# Reading the interface between a minibinder and a cupin domain

The starting design is a helical minibinder of 92 residues, lying across the strands and loops of its target, an (S)-ureidoglycine aminohydrolase cupin domain-containing protein. Every structure and binding outcome here is computed, and none is measured.

Target sequence: MQSVTKLPPTEGVEPSTADLGGWVVTEGSPAMKTWVLHTSKDGTMVSGIWECTKGSYHATYTAYEYVVLIKGRIVITPDGGAPVTVKAGDAFVVEKDFKGTWKIEEDVRKHFDFVVG

Starting binder: NEIVERIMRLAELDPEDARREMVDVVDELDEEYTEEEAKEILKAVVRKAKENGSQKAMVKVFQDGMIVSHEEGKPGLLRLFGTYLIFLLGIQ

The predicted pose of the binder on its target:
Amino acid sequence: MQSVTKLPPTEGVEPSTADLGGWVVTEGSPAMKTWVLHTSKDGTMVSGIWECTKGSYHATYTAYEYVVLIKGRIVITPDGGAPVTVKAGDAFVVEKDFKGTWKIEEDVRKHFDFVVG
Amino acid sequence: NEIVERIMRLAELDPEDARREMVDVVDELDEEYTEEEAKEILKAVVRKAKENGSQKAMVKVFQDGMIVSHEEGKPGLLRLFGTYLIFLLGIQ
Repeated sequence: MQSVTKLPPTEGVEPSTADLGGWVVTEGSPAMKTWVLHTSKDGTMVSGIWECTKGSYHATYTAYEYVVLIKGRIVITPDGGAPVTVKAGDAFVVEKDFKGTWKIEEDVRKHFDFVVG
Repeated sequence: NEIVERIMRLAELDPEDARREMVDVVDELDEEYTEEEAKEILKAVVRKAKENGSQKAMVKVFQDGMIVSHEEGKPGLLRLFGTYLIFLLGIQ
């Protein structure tokens, strides 16, 4: 098995769309596109790219996420906590069991890793 | 739907048996169904998991689906299993 894999570009690759999303839209009509592009041998790391248009939604996480934000601006507000603003060029993490609101202020593209159990 | 129920039952098998059965499931999804049909099958599994409270148990099943799809070079199914795994994780 290869120890180094270059992820393919998403140009021309059919994304999955969030038609059974557990996210609850709270403002606007955000539309999401997801490309899962790689998983580790044991399936505990899932890597890909996500895009989302302007809007707000409430999210409930059950896994840790590491993000590099390529494009856009997001205000992430944990339930009962202070908002955190992230923009293009920033990297950030979302802890397992996060519950909170994502407000997409400019259309987003992010590279992500989820840690699954 | 017979394959939906087959996938649901994988959550009840011990890990080695579940992984071996997933190989057959992935082959069937790739050979007998279009990508759109496979998508509808996985959506139905997620919907049933929500209805009966088994979302946590289905995470492992979808992990197996991703691993098998990735190992067999089936990127369409990797994307489908991965997308609905992310939905399962983001719901709870």

The binder's third helix meets target D19 and L20, and its fourth lies against the stretch from target H38 to V46. The fifth crosses target V36, F112 and F114, ending in a short tail near target T62. Each round mutates the best design so far, which we call the template.

## The fifth helix

Binder F87 rests against target A18, L20, G21 and W23, while binder L89 touches target A63 and V116 and hydrogen-bonds through its backbone to T62. Would F87L/L89A make the binder hold on more firmly?

No, less firmly, the prediction says, and no reliable placement emerges. Both side chains shrink, probably burying less nonpolar surface, though we cannot blame either alone.

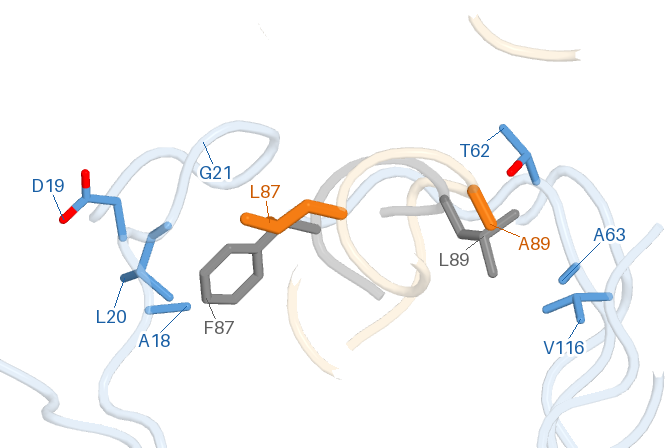
F87L/L89A near target A18, L20, T62 and V116, with old side chains gray, new ones orange and target residues blue. In every panel, a dashed line is a polar contact in that particular model; the text goes by what most predictions agree on, which may be fewer bonds.

Binder I86 sits against target F112 and F114. Is binding increased, decreased or unchanged by I86V?

Predicted binding is decreased. Valine, one carbon smaller, loses both aromatic partners and only grazes target V36, which may explain the cost.

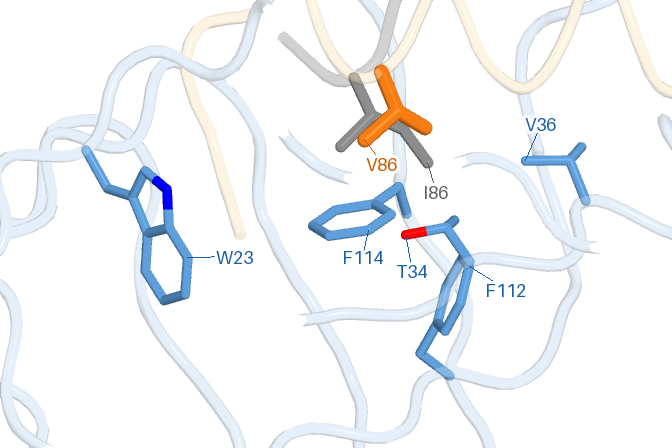
I86V beside target V36, F112 and F114.

I86T/L89V changes that same isoleucine along with the leucine facing target T62, A63 and V116. Does it leave affinity intact?

Yes, computed affinity is about the same, so we keep the template. Binder T86 touches target F114, V89 retains target A63 and both bonds to T62, and binder I91 gains target Y61, A63 and E65. Threonine is about as small as valine, so size alone cannot explain position 86; keeping F114 or gaining tail contacts may compensate.

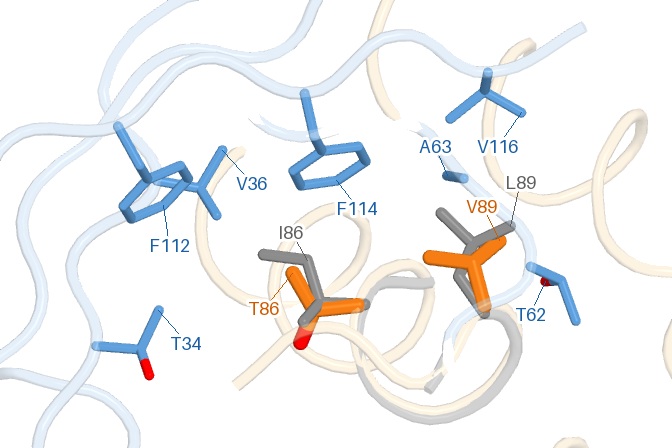
I86T/L89V among target T62, A63, F112 and F114.

## The third and fourth helices, and the tail

Binder E35, in the third helix, has no lasting contact with the target. Do you think E35L pushes affinity up or down?

Neither direction, by the prediction. Leucine finds no steady partner either. Elsewhere the tail gains target Y61, F114 and W50, without evident benefit.

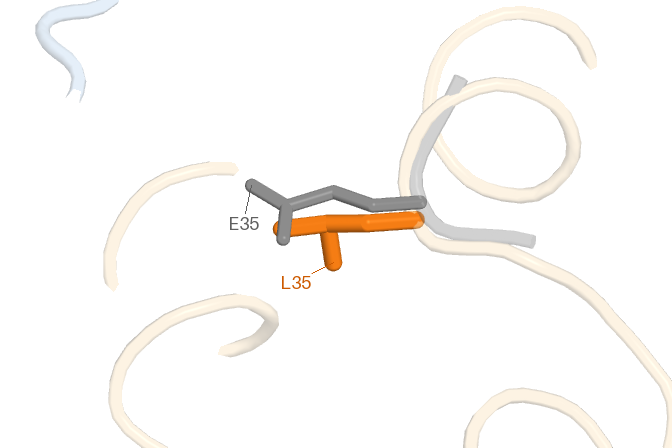
E35L, with no target residue close enough to draw.

Binder Q63 hydrogen-bonds to the backbone of target G43 and touches V116, while binder I67 lies against target D42 and G43. With Q63Y/I67L, would the grip be firmer?

No, the modelled grip is far weaker, and the binder's position becomes uncertain. Perhaps a bulky ring cannot reproduce the amide's bond, or leucine fits this loop poorly.

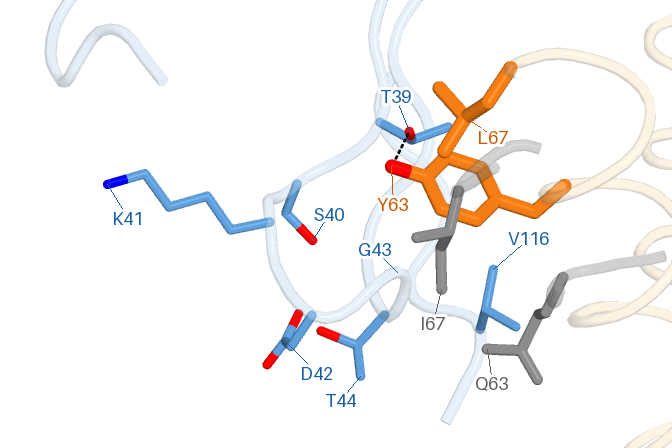
Q63Y/I67L beside target D42, G43 and V116.

Q63N/Q92T shortens that same glutamine and replaces the binder's last residue, which touches target T62. How would you classify its effect on binding?

It is a predicted decrease, with no dependable arrangement to inspect. Asparagine keeps the amide but may fall short of target G43, although the tail mutation could also contribute.

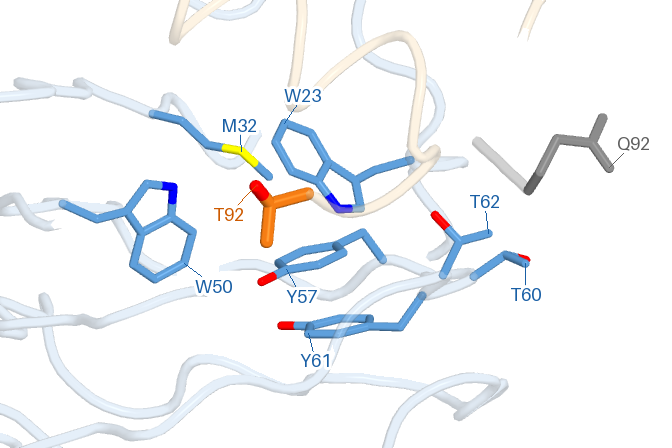
Q92T, laid onto the template's pose, near target W50, Y57 and T62.

Binder I91 touches target G22. Does affinity survive I91V?

Yes, it is expected to stay about level, and the template stands. Valine settles against target Y61, A63 and F114, while binder Q92 hydrogen-bonds to target T34 and W50. Extra contacts, then, need not mean a better design.

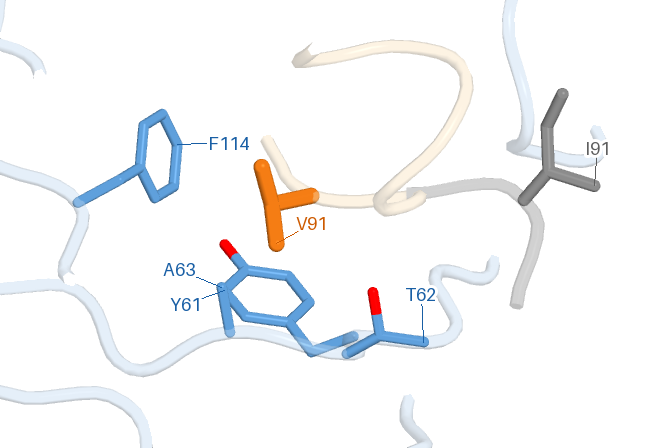
I91V near target Y61, A63 and F114, with the old binder laid onto the new pose.

The binder's V46 leans on target L20, and its Q63 bonds to target G43. Which way does V46R/Q63E move affinity?

Far down, in the calculation, which cannot place the binder with confidence. Arginine brings charge to a nonpolar contact, and glutamate loses the amide's ability to donate a hydrogen bond. Either could be responsible.

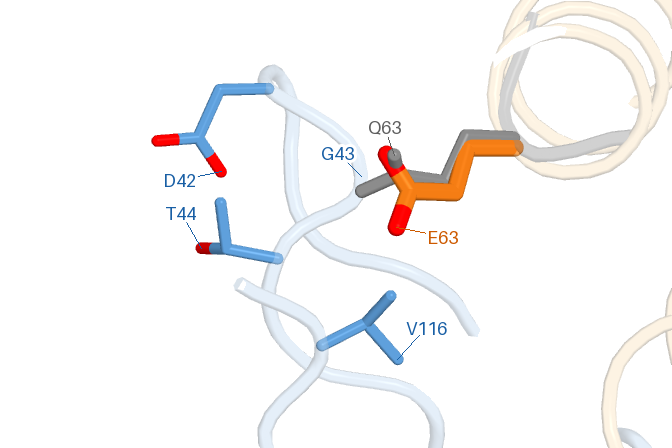
Q63E, laid onto the template's pose, near target D42, G43 and V116.

Binder I67 meets target D42 and G43, while binder R79 touches target V13 and bonds to the backbone of E14. Would I67F/R79H hold the target more tightly?

No, the predicted hold is much looser, with no settled docking. Phenylalanine may crowd the loop, and histidine may lack arginine's reach.

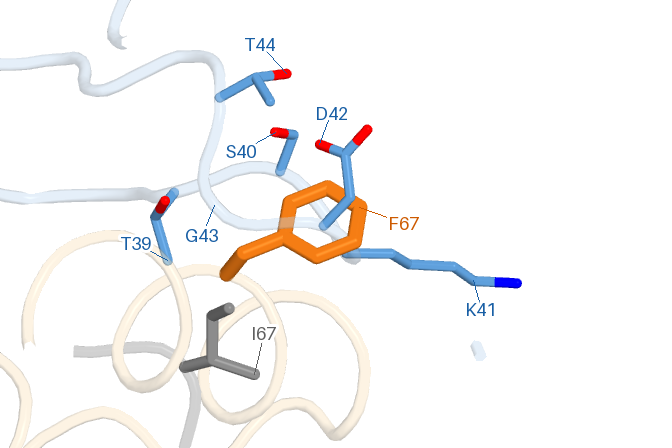
I67F, laid onto the template's pose, beside target K41, D42 and G43.

## Across the strands and their flanking loops

Return to binder L89, beside target T62, A63 and V116. Does L89S increase binding, decrease it or leave it unchanged?

It decreases modelled binding and leaves the placement doubtful. Serine has the same backbone groups to offer, so the missing nonpolar side chain is the likelier cause.

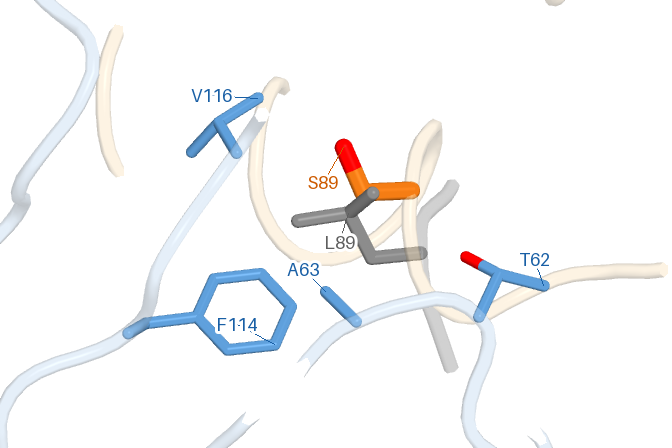
L89S near target T62, A63 and V116.

Binder V59 only brushes target V116. Is affinity preserved with V59L?

Yes, predicted affinity is essentially preserved. Leucine makes no steady contact, binder I91 gains target Y61 and F114, and binder L89 loses its bond to the backbone of target T62. That bond appears dispensable here.

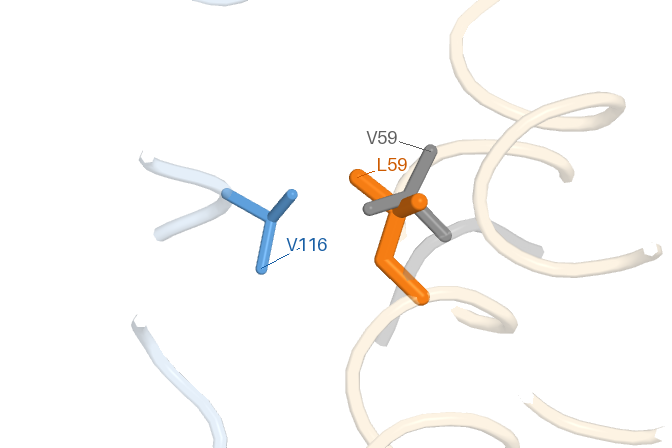
V59L beside target V116.

Binder M66 lies on target T39 and V46, and binder R79 reaches target V13 and E14. Would M66R/R79K give a firmer hold?

No, the computed hold is far weaker, and no convincing placement is found. Arginine may bury a charge where methionine fits, while lysine keeps the charge at 79 but offers different hydrogen-bond geometry. We cannot separate the two effects.

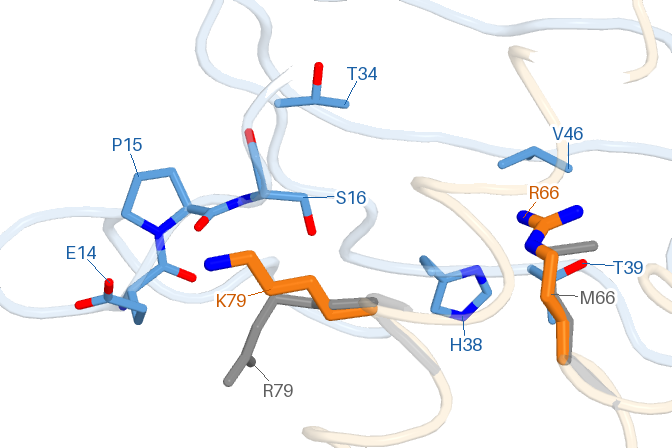
M66R/R79K, laid onto the template's pose, near target E14, T39 and V46.

Binder G90 skims target T60, Y61 and T62. What is your guess for G90T, up or down?

Neither, as computed, so the template is still the starting design. Threonine makes only glancing contacts, including target G22, W23 and F114, while binder K43, V46 and Y84 slip off target L20.

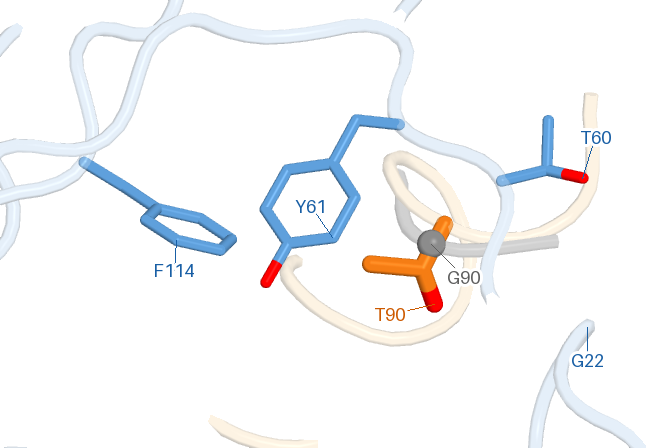
G90T near target G22, T60, Y61 and F114.

Binder L80 grazes target S16, while binder Y84 hydrogen-bonds to target D19 and rests on L20. Does L80M/Y84E leave affinity intact?

No, predicted affinity drops sharply, and the docking is unresolved. Glutamate removes a ring and may repel target D19, though methionine could share the blame.

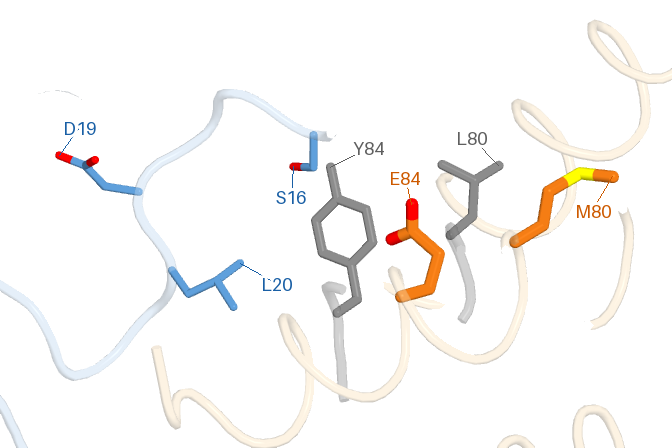
L80M/Y84E beside target S16, D19 and L20.

## Both ends of the fifth helix

Binder L78 sits on target V36, and binder I91 on target G22. Is binding increased, decreased or unchanged by L78S/I91V?

Predicted binding is greatly increased, and this becomes the template. The binder shifts: S78 hydrogen-bonds to target T39, and V91 meets target Y61, A63 and F114. Binder H70 gains another bond to target T39 and trades H38 for K41, while binder M66 gains target G43. Binder R79 leaves target V13, and binder T83 loses its bond to target S16.

Since I91V alone is neutral, serine probably drives the gain, by itself or together with valine. A small hydroxyl side chain may let the helices settle around target T39.

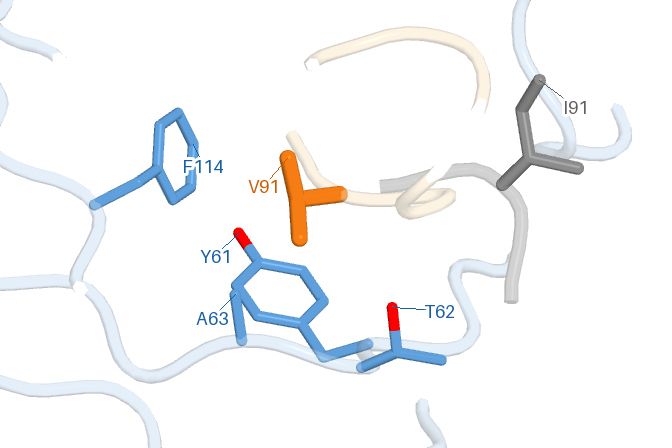
I91V near target Y61, A63 and F114, with the old binder laid onto the new pose.

Binder G90 now only brushes target T60 and Y61. Does G90N push affinity up or down?

Up, in the model, so N90 joins the template. Asparagine rests on target G22. Binder Q92 exchanges its bonds to target T34 and W50 for bonds to G22 and K110, and touches Y57, while binder I86 loses target V46. Asparagine may seat the tail better than threonine's glancing contacts do, though the templates differ.

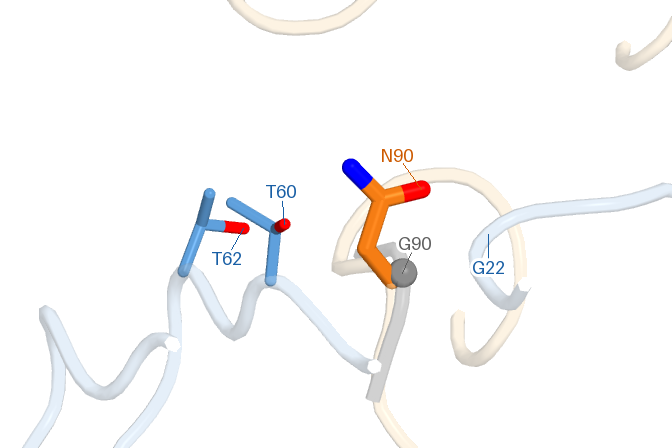
G90N beside target G22, T60 and T62.

Binder R79 now lies along target V36, L37 and H38, and binder G82 skims target V36, T39 and V46. Would R79F/G82V hold on more firmly?

No, far less firmly by the prediction, with no trustworthy placement. Valine may crowd a spot where glycine lets the helix approach, or a rigid ring may substitute poorly for flexible arginine.

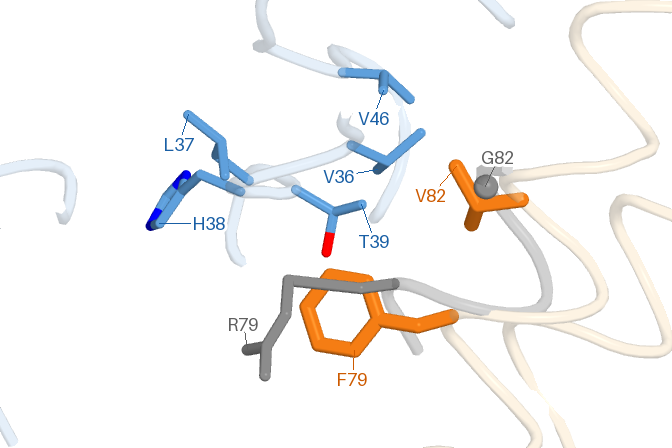
R79F/G82V near target V36, L37, H38 and T39.

Binder L89 still touches target A63 and V116 and bonds to T62. Is affinity intact after L89T?

No, computed affinity drops, and the template stays. Threonine keeps a bond to target T62 but loses the backbone pairing, along with A63 and V116. Elsewhere binder I86 regains target V46, while binder R47 and Q92 lose target L20 and M32, respectively. As with serine, a polar side chain seems ill suited to this nonpolar patch.

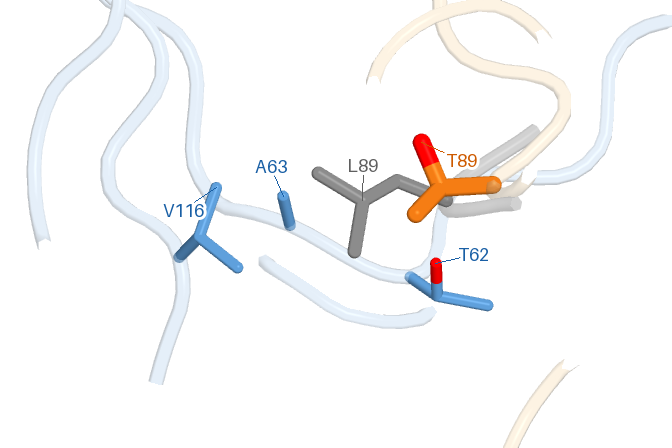
L89T beside target T62, A63 and V116.

## The whole interface

The best design carries L78S/G90N/I91V. It is predicted to bind far better than the start, with a confidently modelled interface.

Final binder: NEIVERIMRLAELDPEDARREMVDVVDELDEEYTEEEAKEILKAVVRKAKENGSQKAMVKVFQDGMIVSHEEGKPGLSRLFGTYLIFLLNVQ

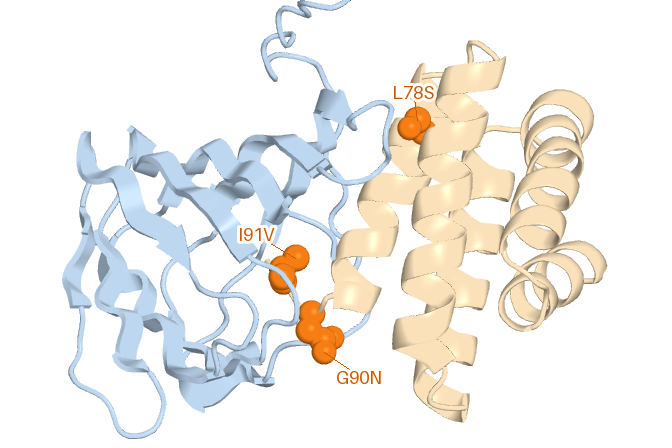
The final complex, with the target pale blue, the binder pale orange and the side chains of L78S/G90N/I91V as orange spheres.

So what does this target want? Around target T39 and G43, the predictions favor a small hydrogen-bonding residue at binder position 78, alongside binder Q63, M66, I67 and H70. Across the strands, they favor a residue at 86 that reaches target F114 and a nonpolar side chain such as leucine at 89. In the tail, they favor asparagine at 90 against target G22 and accept valine at 91.

The predictions disfavor small polar residues at 89 and valine at 86. They also caution against new charges at binder positions 46, 66 and 84, added bulk at 67 and 82, and replacing binder Q63, R79 or F87. Those cautions come only from paired mutations, so each is tentative.